# Antibody mutations at the helical face of a bacterial RNA-binding protein

The target is an RNA-binding protein, or possibly one domain of it, from the Terrabacteria group. An antibody Fv addresses a helical surface that mixes hydrophobic and charged side chains.

Target sequence: MDKLGKILPQVLRRQPGGGRLLGTQVAVAFRSIIGAEPARLCDEVELRSGTLLVTTSSPALAHQLRLDAETIVERLNGLDLGRRVRALRVRIGRSTVVD

Starting Fv: VH: EVQLVESGGGVVQPGRSLRLSCAASGFTFSSYAMHWVRQAPGKGLEWVAVILSDGSNKYYADSVKGRFTISRDNSKSTLYLQMNNLRAEDTAVYYCARDKQENIEPYVTPPIILDYWGQGTLVTVSS VL: QSVLTQPPSVSAAPGQKVTISCSGSSSNILFHSVSWYQQLPGTAPKLLIYDNNKRPSGIPDRFSGSKSGTSATLGITGLQTGDEADYYCGTNQFLKITLVFGGGTKLTVL

Co-folded model of the target and the binder:
């Protein structure tokens, strides 16, 4: 192991990328919890300041996620991923062109 | 050529334990999630449990939680179901089934599609 | 008291067609694809349809599937006596890594 190995972990802890790596694990866990098929309807999943922001173009999925938000947050925190999720928020993206 | 062969069924009294085995061949066992499904005589199918390819992620139907344990030995291509505190309502043919999709990522849960099934092994729980 | 509701039985003559319904909810079919399983008398179930409408190799095209909203349908045309079996729909349950089956439909070919 070279000298960069010692410095690199310290730099990662202070970089925003380190927080994004933990946020990515929460986003992966979220997709696993709801299932691959509904997860494909989630255009973006990002953890920001303890809030998991989910963007979907499906109003039906947005409604279902809002109904189950507390359960989803509880399950995410039960996985002990090193980041605590305080809330789930759902944003509806722009609808696709119909006709 | 995909083959799943269950064994270990039999007649047991309520409150006792039984361990089922499922021997797999013809595919890369360690790449697939594996399931148990049961069918009481004259009744429909009831999903029981799944174990993901890594052997550590396990999920159960509410009817068996706390009593049944699913496990696997990837080096032996074998799936197991340990059934404790058996009840009369656990009487069924128990099927081993393979999930169609390979588990490439441990946190990705694809649609559950059971593409190959064993012949089943009968478990009878009676006094 | 299956989460997915199927008619208990259907029947038709050889050569005719039937449909078998599977009714679910937003907790399953609405957001998850449906599979269908055939269980011939005295045998293990076999995958018949997956991803709502796809057939595995070896399944003839007279078997078809579709999904609309919270309902799925298995269609069988050109009925043969060998199609006499129990048919089950299955799908994932939302928020769970679990599979739920319909109660099953017994098809009689007469």
């Amino acid at each position: 192991m070279d000298k960069l190995g010692k410095i690199l972990p310290q730099v990662l802890r202070r970089q925003p990328g380190g927080g994004r790596l933990l946020g990515t694990q929460v986003a992966v866990a979220f997709r696993s919890i709801i299932g691959a098929e509904p997860a494909r309807l989630c255009d973006e999943v990002e953890l920001r300041s303890g809030t998991l922001l989910v963007t979907t173009s499906s109003p039906a999925l947005a409604h279902q996620l809002r109904l189950d938000a507390e359960t989803i947050v509880e399950r995410l925190n039960g996985l002990d991923l090193g980041r605590r999720v305080r809330a789930l928020r759902v944003r509806i993206g722009r609808s696709t062109v119909v006709d | 050529e995909v083959q799943l062969v269950e064994s270990g069924g039999g007649v047991v009294q309520p409150g006792r334990s039984l361990r089922l085995s499922c021997a797999a061949s013809g595919f890369t066992f360690s790449s697939y999630a594996m399931h148990w499904v049961r069918q009481a005589p004259g009744k429909g199918l009831e999903w029981v449990a799944v174990i993901l390819s890594d052997g550590s992620n396990k999920y159960y139907a509410d009817s068996v939680k706390g009593r049944f344990t699913i496990s696997r030995d990837n080096s032996k291509s074998t799936l197991y179901l340990q059934m404790n505190n058996l009840r009369a309502e656990d009487t069924a043919v128990y099927y081993c089934a393979r999930d169609k999709q390979e588990n490439i990522e441990p946190y990705v849960t694809p649609p559950i599609i059971l593409d190959y099934w064993g012949q089943g092994t009968l478990v009878t729980v009676s006094s | 008291q299956s989460v997915l509701t199927q008619p208990p039985s259907v029947s038709a003559a050889p050569g005719q067609k039937v449909t078998i319904s599977c009714s679910g909810s937003s907790s399953n079919i609405l957001f998850h694809s449906v599979s269908w399983y055939q269980q011939l008398p005295g045998t293990a179930p076999k995958l018949l349809i997956y991803d709502n409408n796809k057939r595995p190799s070896g399944i003839p095209d007279r078997f078809s599937g579709s999904k609309s909203g919270t309902s799925a349908t298995l269609g069988i045309t050109g009925l043969q006596t060998g199609d006499e079996a129990d048919y089950y729909c299955g799908t994932n349950q939302f928020l769970k890594i679990t599979l739920v089956f319909g109660g099953g439909t017994k098809l009689t070919v007469l």

Numbering runs sequentially along each chain. Antibody residues are marked heavy or light, and all others belong to the target. Structures and effects alike come from computation, not experiment. Each step mutates the reference, the best design so far.

Initially, heavy CDR-H3 meets V28, S32, A36 and E37, while light CDR-L1 and CDR-L3 cover a patch that includes I33, I34, P38, L61, Q64 and I72.

## The light-chain loops

Step 1 combines F to Y at light position 94 with K to R at light position 96, and what this produces is essentially unaltered predicted binding. In CDR-L3, light F94 packs against I34, P38, L61 and Q64, whereas tyrosine only grazes Q64 and D68. Arginine replaces a marginal lysine and forms a salt bridge with D68, and the pose shifts. Gains and losses may cancel, and neither mutation is kept.

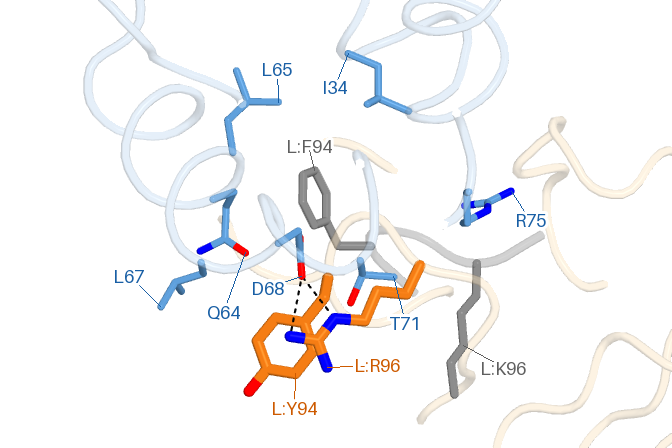
Light F to Y at 94 and K to R at 96 near I34, Q64 and D68, with old side chains gray, new ones orange and target residues blue. Throughout, dashed lines are the polar contacts of just the one model drawn; the description keeps to bonds found in a majority of the models.

Step 2, I to T at light position 97, basically leaves predicted binding where it is. Isoleucine only brushes S32 and threonine makes no lasting contact, so there is little to lose. The reference stands.

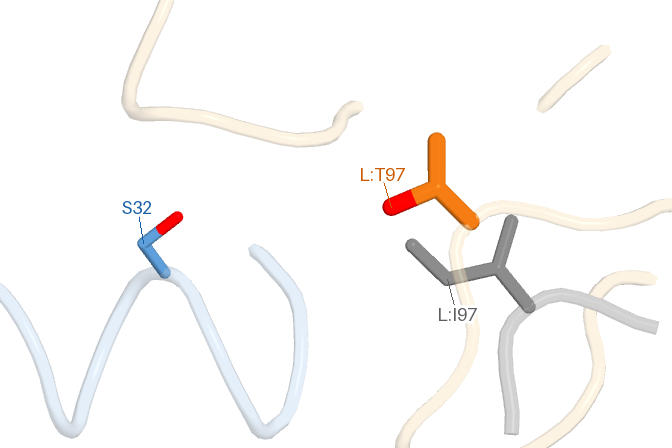
Light I to T at 97, with S32.

In step 3, predicted binding after H to V at light position 32 is far better than that of the reference. Histidine in CDR-L1 rests on P38, while valine hardly reaches E37. The pose shifts: E37 gains a hydrogen bond from light N52 and a salt bridge from framework residue light K67, and heavy Y107 moves from V28 to L79. The smaller side chain probably helps by permitting this arrangement. The variant becomes the reference.

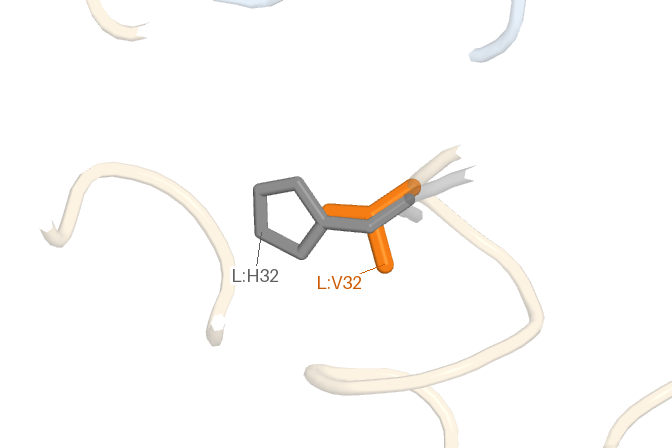
Light H to V at 32, with the old binder laid onto the new pose.

For the binder carrying S to T at light position 26, step 4, the predicted association is on par with the reference. Serine skims A60 and Q64, and threonine hydrogen-bonds to Q64. Serine makes that same bond in the starting design, so threonine may offer nothing new, and it is not kept.

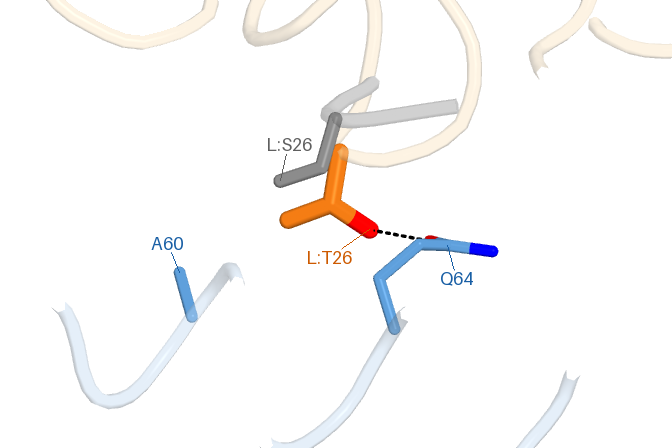
Light S to T at 26, with A60 and Q64.

With F to W at light position 94, step 5, predicted binding worsens. Tryptophan retains packing on I34, P38, Q64 and L65, exchanges D68 for L61, and adds a hydrogen bond to the I34 backbone. These contacts do not explain the decline, though the larger ring may fit less comfortably. Phenylalanine stays.

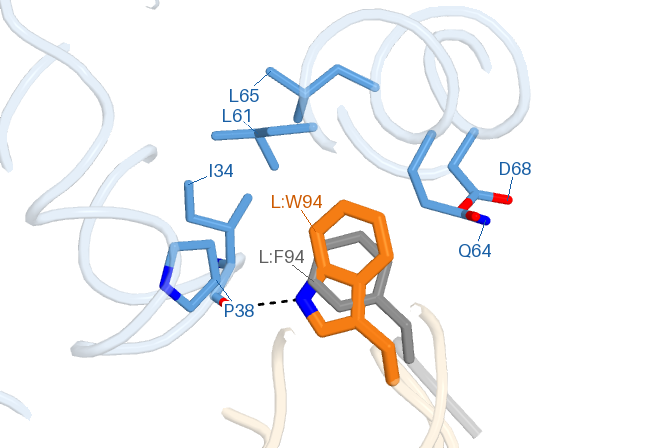
Light F to W at 94, with I34, P38, L61 and Q64.

## CDR-H3 and CDR-L3

Step 6 pairs Y to M at heavy position 107 with V to F at heavy position 108, which per the model enhances recognition of the target. Methionine preserves tyrosine's packing on G78 and L79 and meets R75 through a backbone hydrogen bond instead of packing. Valine scarcely reaches G5 and S32, whereas phenylalanine lies against S32, I33 and L79. Fuller hydrophobic coverage is a plausible cause, but neither mutation is isolated. Both enter the reference.

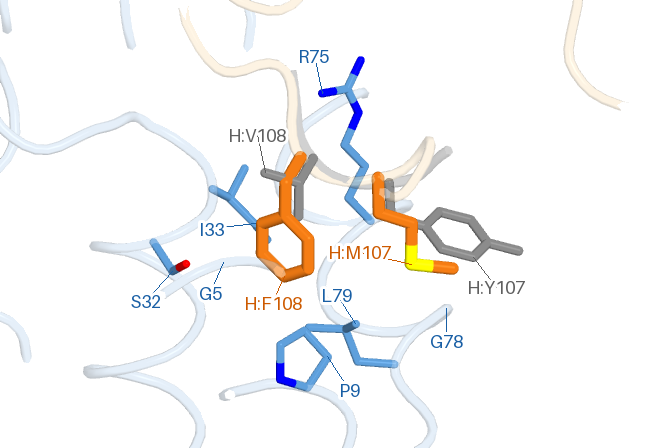
Heavy Y to M at 107 and V to F at 108, with S32, I33, R75 and L79.

Step 7, M to K at heavy position 107, produces no clear change in predicted binding. The backbone bond to R75 disappears, but lysine still packs on G78 and L79, presumably using its long aliphatic stem. Methionine is retained.

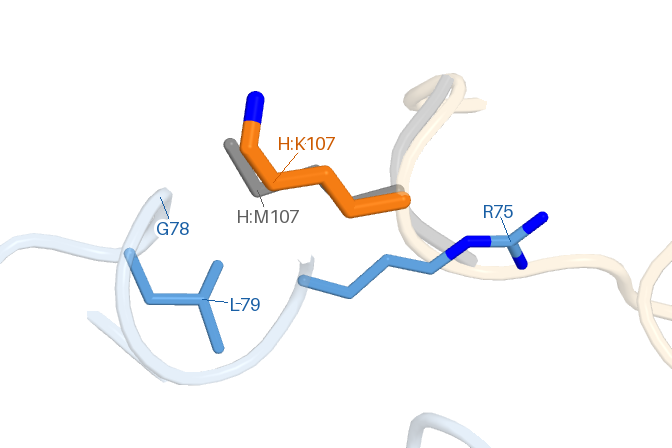
Heavy M to K at 107, with R75, G78 and L79.

Step 8, I to H at light position 97, pushes predicted binding upward. Neither residue holds a steady contact with the target, so direct interactions do not account for the gain. An effect on the shape of CDR-L3 is possible. Histidine is carried forward.

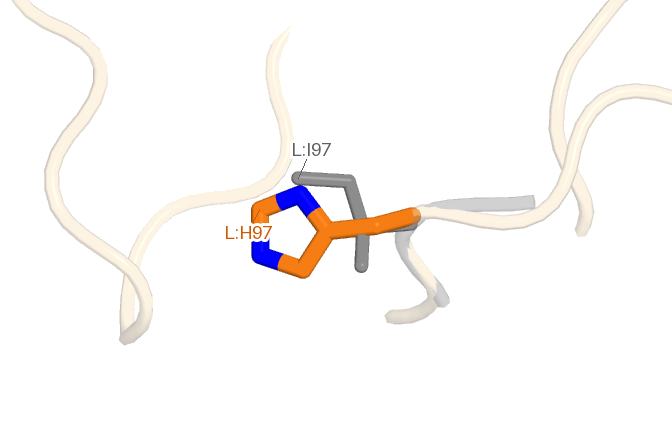
Light I to H at 97.

In step 9, predicted binding after F to D at light position 94 is far worse than that of the reference. Phenylalanine packs on I34 and Q64, while the aspartate variant yields no reliable pose. A short carboxylate is probably ill suited to a partly hydrophobic site near acidic D68, and the mutation is dropped.

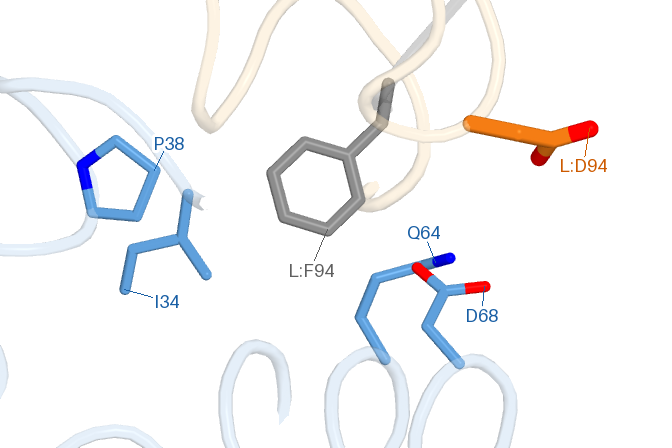
Light F to D at 94, with I34, P38, Q64 and D68.

For the binder carrying T to E at heavy position 109, step 10, the computed association is strongly disfavored relative to the reference. Threonine lightly touches I33 and R75, and glutamate forms a salt bridge with R75. The ion pair may not repay the cost of placing a larger, charged group beside I33. Threonine stays.

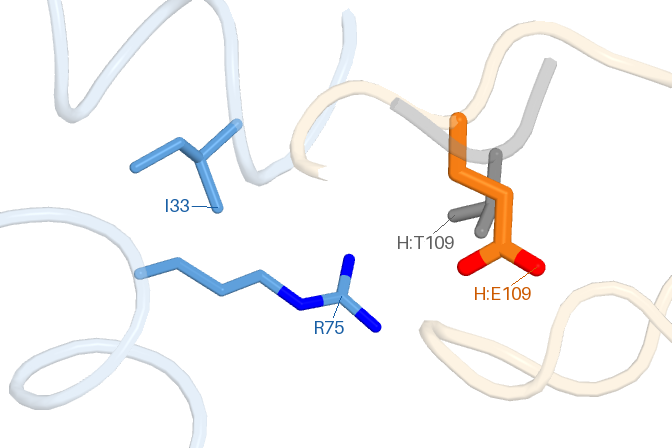
Heavy T to E at 109, with I33 and R75.

With E to I at heavy position 102, step 11, predicted binding holds. Neither side chain engages the target consistently, which may be why removing the charge matters so little. The reference is unchanged.

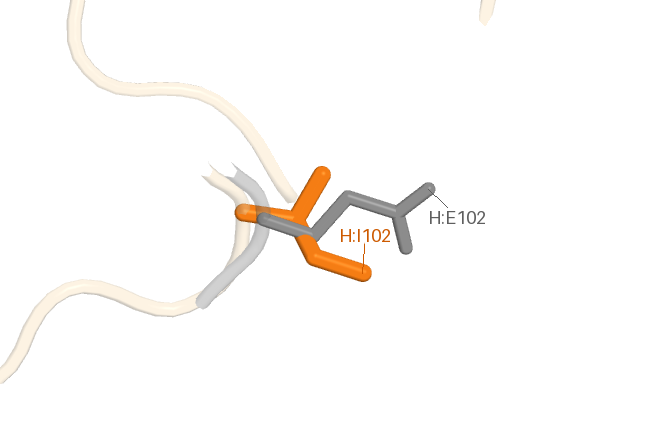
Heavy E to I at 102.

Step 12 joins M to G at heavy position 107 with L to F at light position 95, which per the model greatly impairs recognition. Glycine makes a backbone hydrogen bond to R75 but gives up packing on G78 and L79. Phenylalanine keeps leucine's contacts with I33, D68, I72 and R75 and adds T71. Lost heavy-chain packing or crowding by the ring could be responsible, and both mutations are discarded.

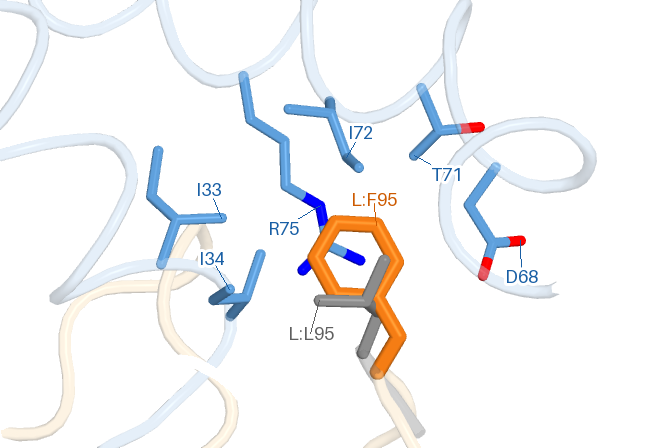
Light L to F at 95, with I33, D68, T71, I72 and R75.

## The rim and center of the interface

Step 13, L to Q at light position 30, produces about the same predicted binding. Both residues merely skirt E37 and A60, consistent with a tolerant rim position. Light S33 gains a hydrogen bond to E37 and light F94 packs on D68, without net benefit. Leucine remains.

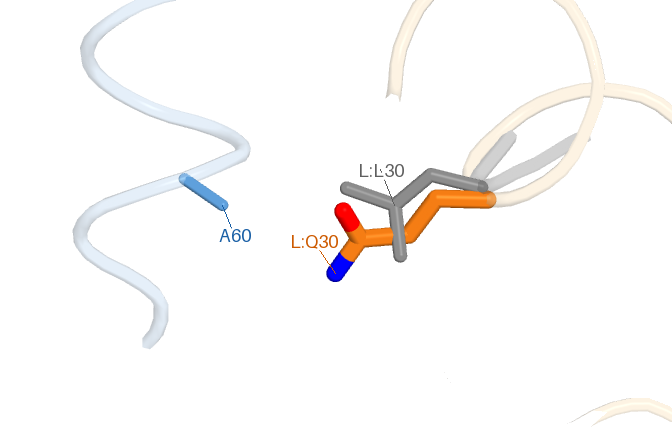
Light L to Q at 30, with A60.

Step 14, M to E at heavy position 107 with L to D at light position 95, pushes predicted binding sharply downward. No dependable pose emerges. The pair puts acids where methionine covers G78 and L79 and where leucine sits against I33, I72 and the like-charged D68. Neither is kept.

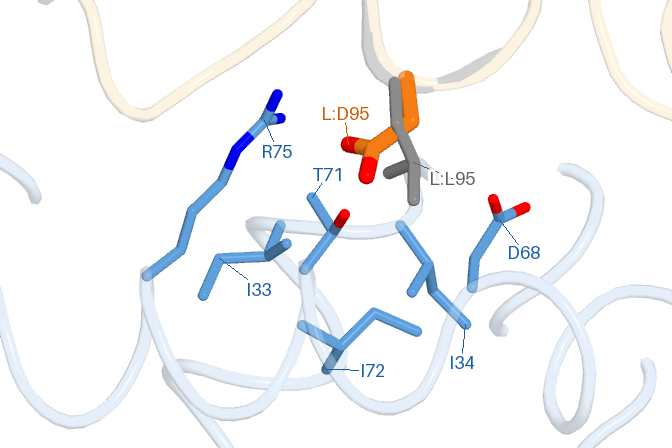
Light L to D at 95 near I33, D68 and I72, with the variant laid onto the earlier design's pose.

In step 15, predicted binding after M to E at heavy position 107 alone is on par with the reference. Glutamate gives up G78 but packs on K3, R75 and L79 and forms a salt bridge with K3. This tolerance points to light D95 as the main liability in step 14. Methionine stays.

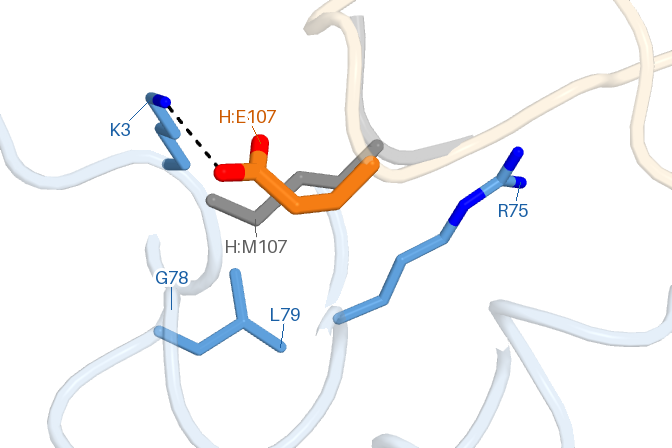
Heavy M to E at 107, with K3, R75, G78 and L79.

## Along CDR-H3

For the binder carrying I to Q at heavy position 104, step 16, the predicted association matches the reference. Neither residue settles against the target, so polarity seems unimportant here. The mutation is not adopted.

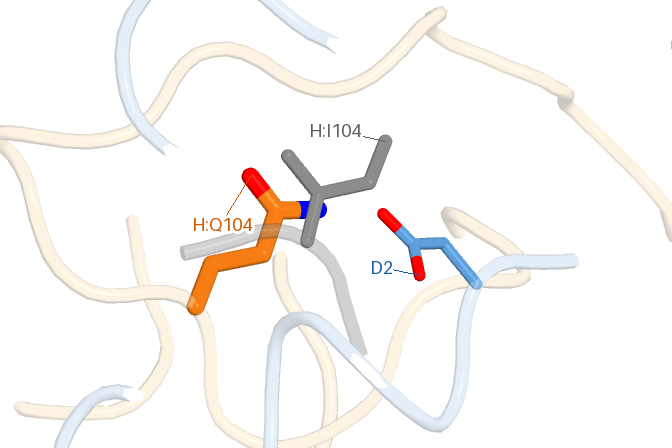
Heavy I to Q at 104, with D2.

With M to D at heavy position 107 and T to V at heavy position 109, step 17, predicted binding worsens. Aspartate packs and pairs with R75 but leaves G78 and L79, while valine, lacking threonine's hydroxyl, only grazes R75. Aspartate may be too short to cover L79 as methionine, lysine and glutamate do, although valine could also contribute. Both are dropped.

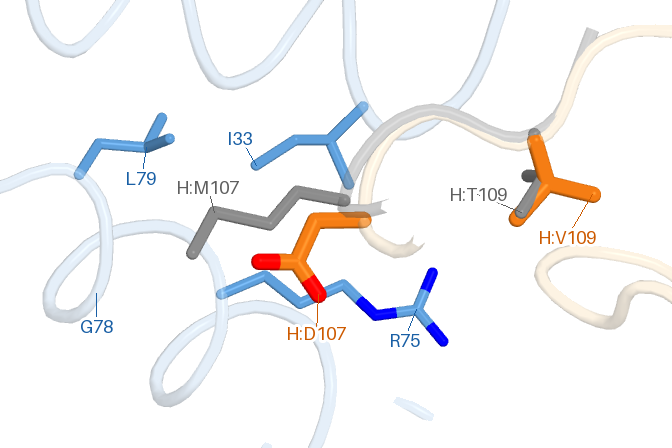
Heavy M to D at 107 and T to V at 109, with I33, R75, G78 and L79.

Step 18 couples N to R at heavy position 103 with E to W at heavy position 105, which per the model leaves recognition about the same. Heavy 103 makes no stable contact in either form. Tryptophan replaces a faint contact with K6 by packing on L4 and L8, yet this added surface brings no evident advantage. The reference stands.

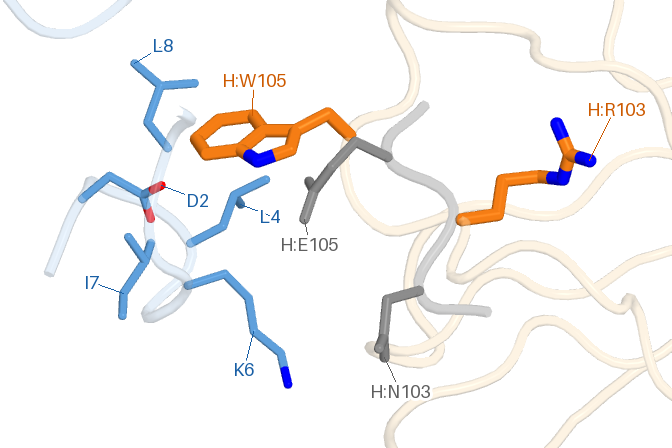
Heavy N to R at 103 and E to W at 105, with L4, K6 and L8.

## The complete interface

The best design is that of step 8, carrying light V32 and H97 and heavy M107 and F108. Its interface is modelled with confidence, and its predicted binding is far better than at the start.

Final Fv: VH: EVQLVESGGGVVQPGRSLRLSCAASGFTFSSYAMHWVRQAPGKGLEWVAVILSDGSNKYYADSVKGRFTISRDNSKSTLYLQMNNLRAEDTAVYYCARDKQENIEPMFTPPIILDYWGQGTLVTVSS VL: QSVLTQPPSVSAAPGQKVTISCSGSSSNILFVSVSWYQQLPGTAPKLLIYDNNKRPSGIPDRFSGSKSGTSATLGITGLQTGDEADYYCGTNQFLKHTLVFGGGTKLTVL

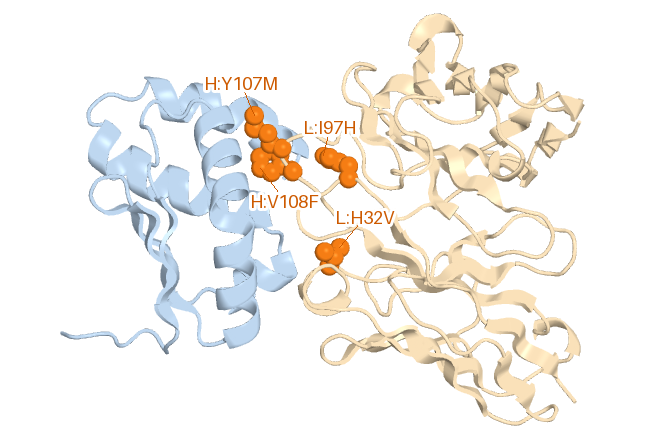
The final complex, with the target pale blue, the binder pale orange and side chains that differ from the start as orange spheres.

The predictions favor hydrophobic coverage of the target's helices: phenylalanine at light 31 over P38, A60 and L61, phenylalanine at light 94 against I34 and Q64, leucine at light 95 against I33 and I72, and phenylalanine at heavy 108 over S32, I33 and L79. Heavy 107 appears to need a side chain long enough to reach L79, and it tolerates either charge.

They also favor valine over histidine at light 32, in a pose where light N52 and K67 engage E37, and histidine at light 97, for reasons the contacts do not reveal. Serine or threonine at light 26 can hydrogen-bond to Q64. The models argue against aspartate at light 94 or 95, tryptophan at light 94 and glutamate at heavy 109, and an added hydrogen bond or salt bridge is not by itself a sign of better predicted binding.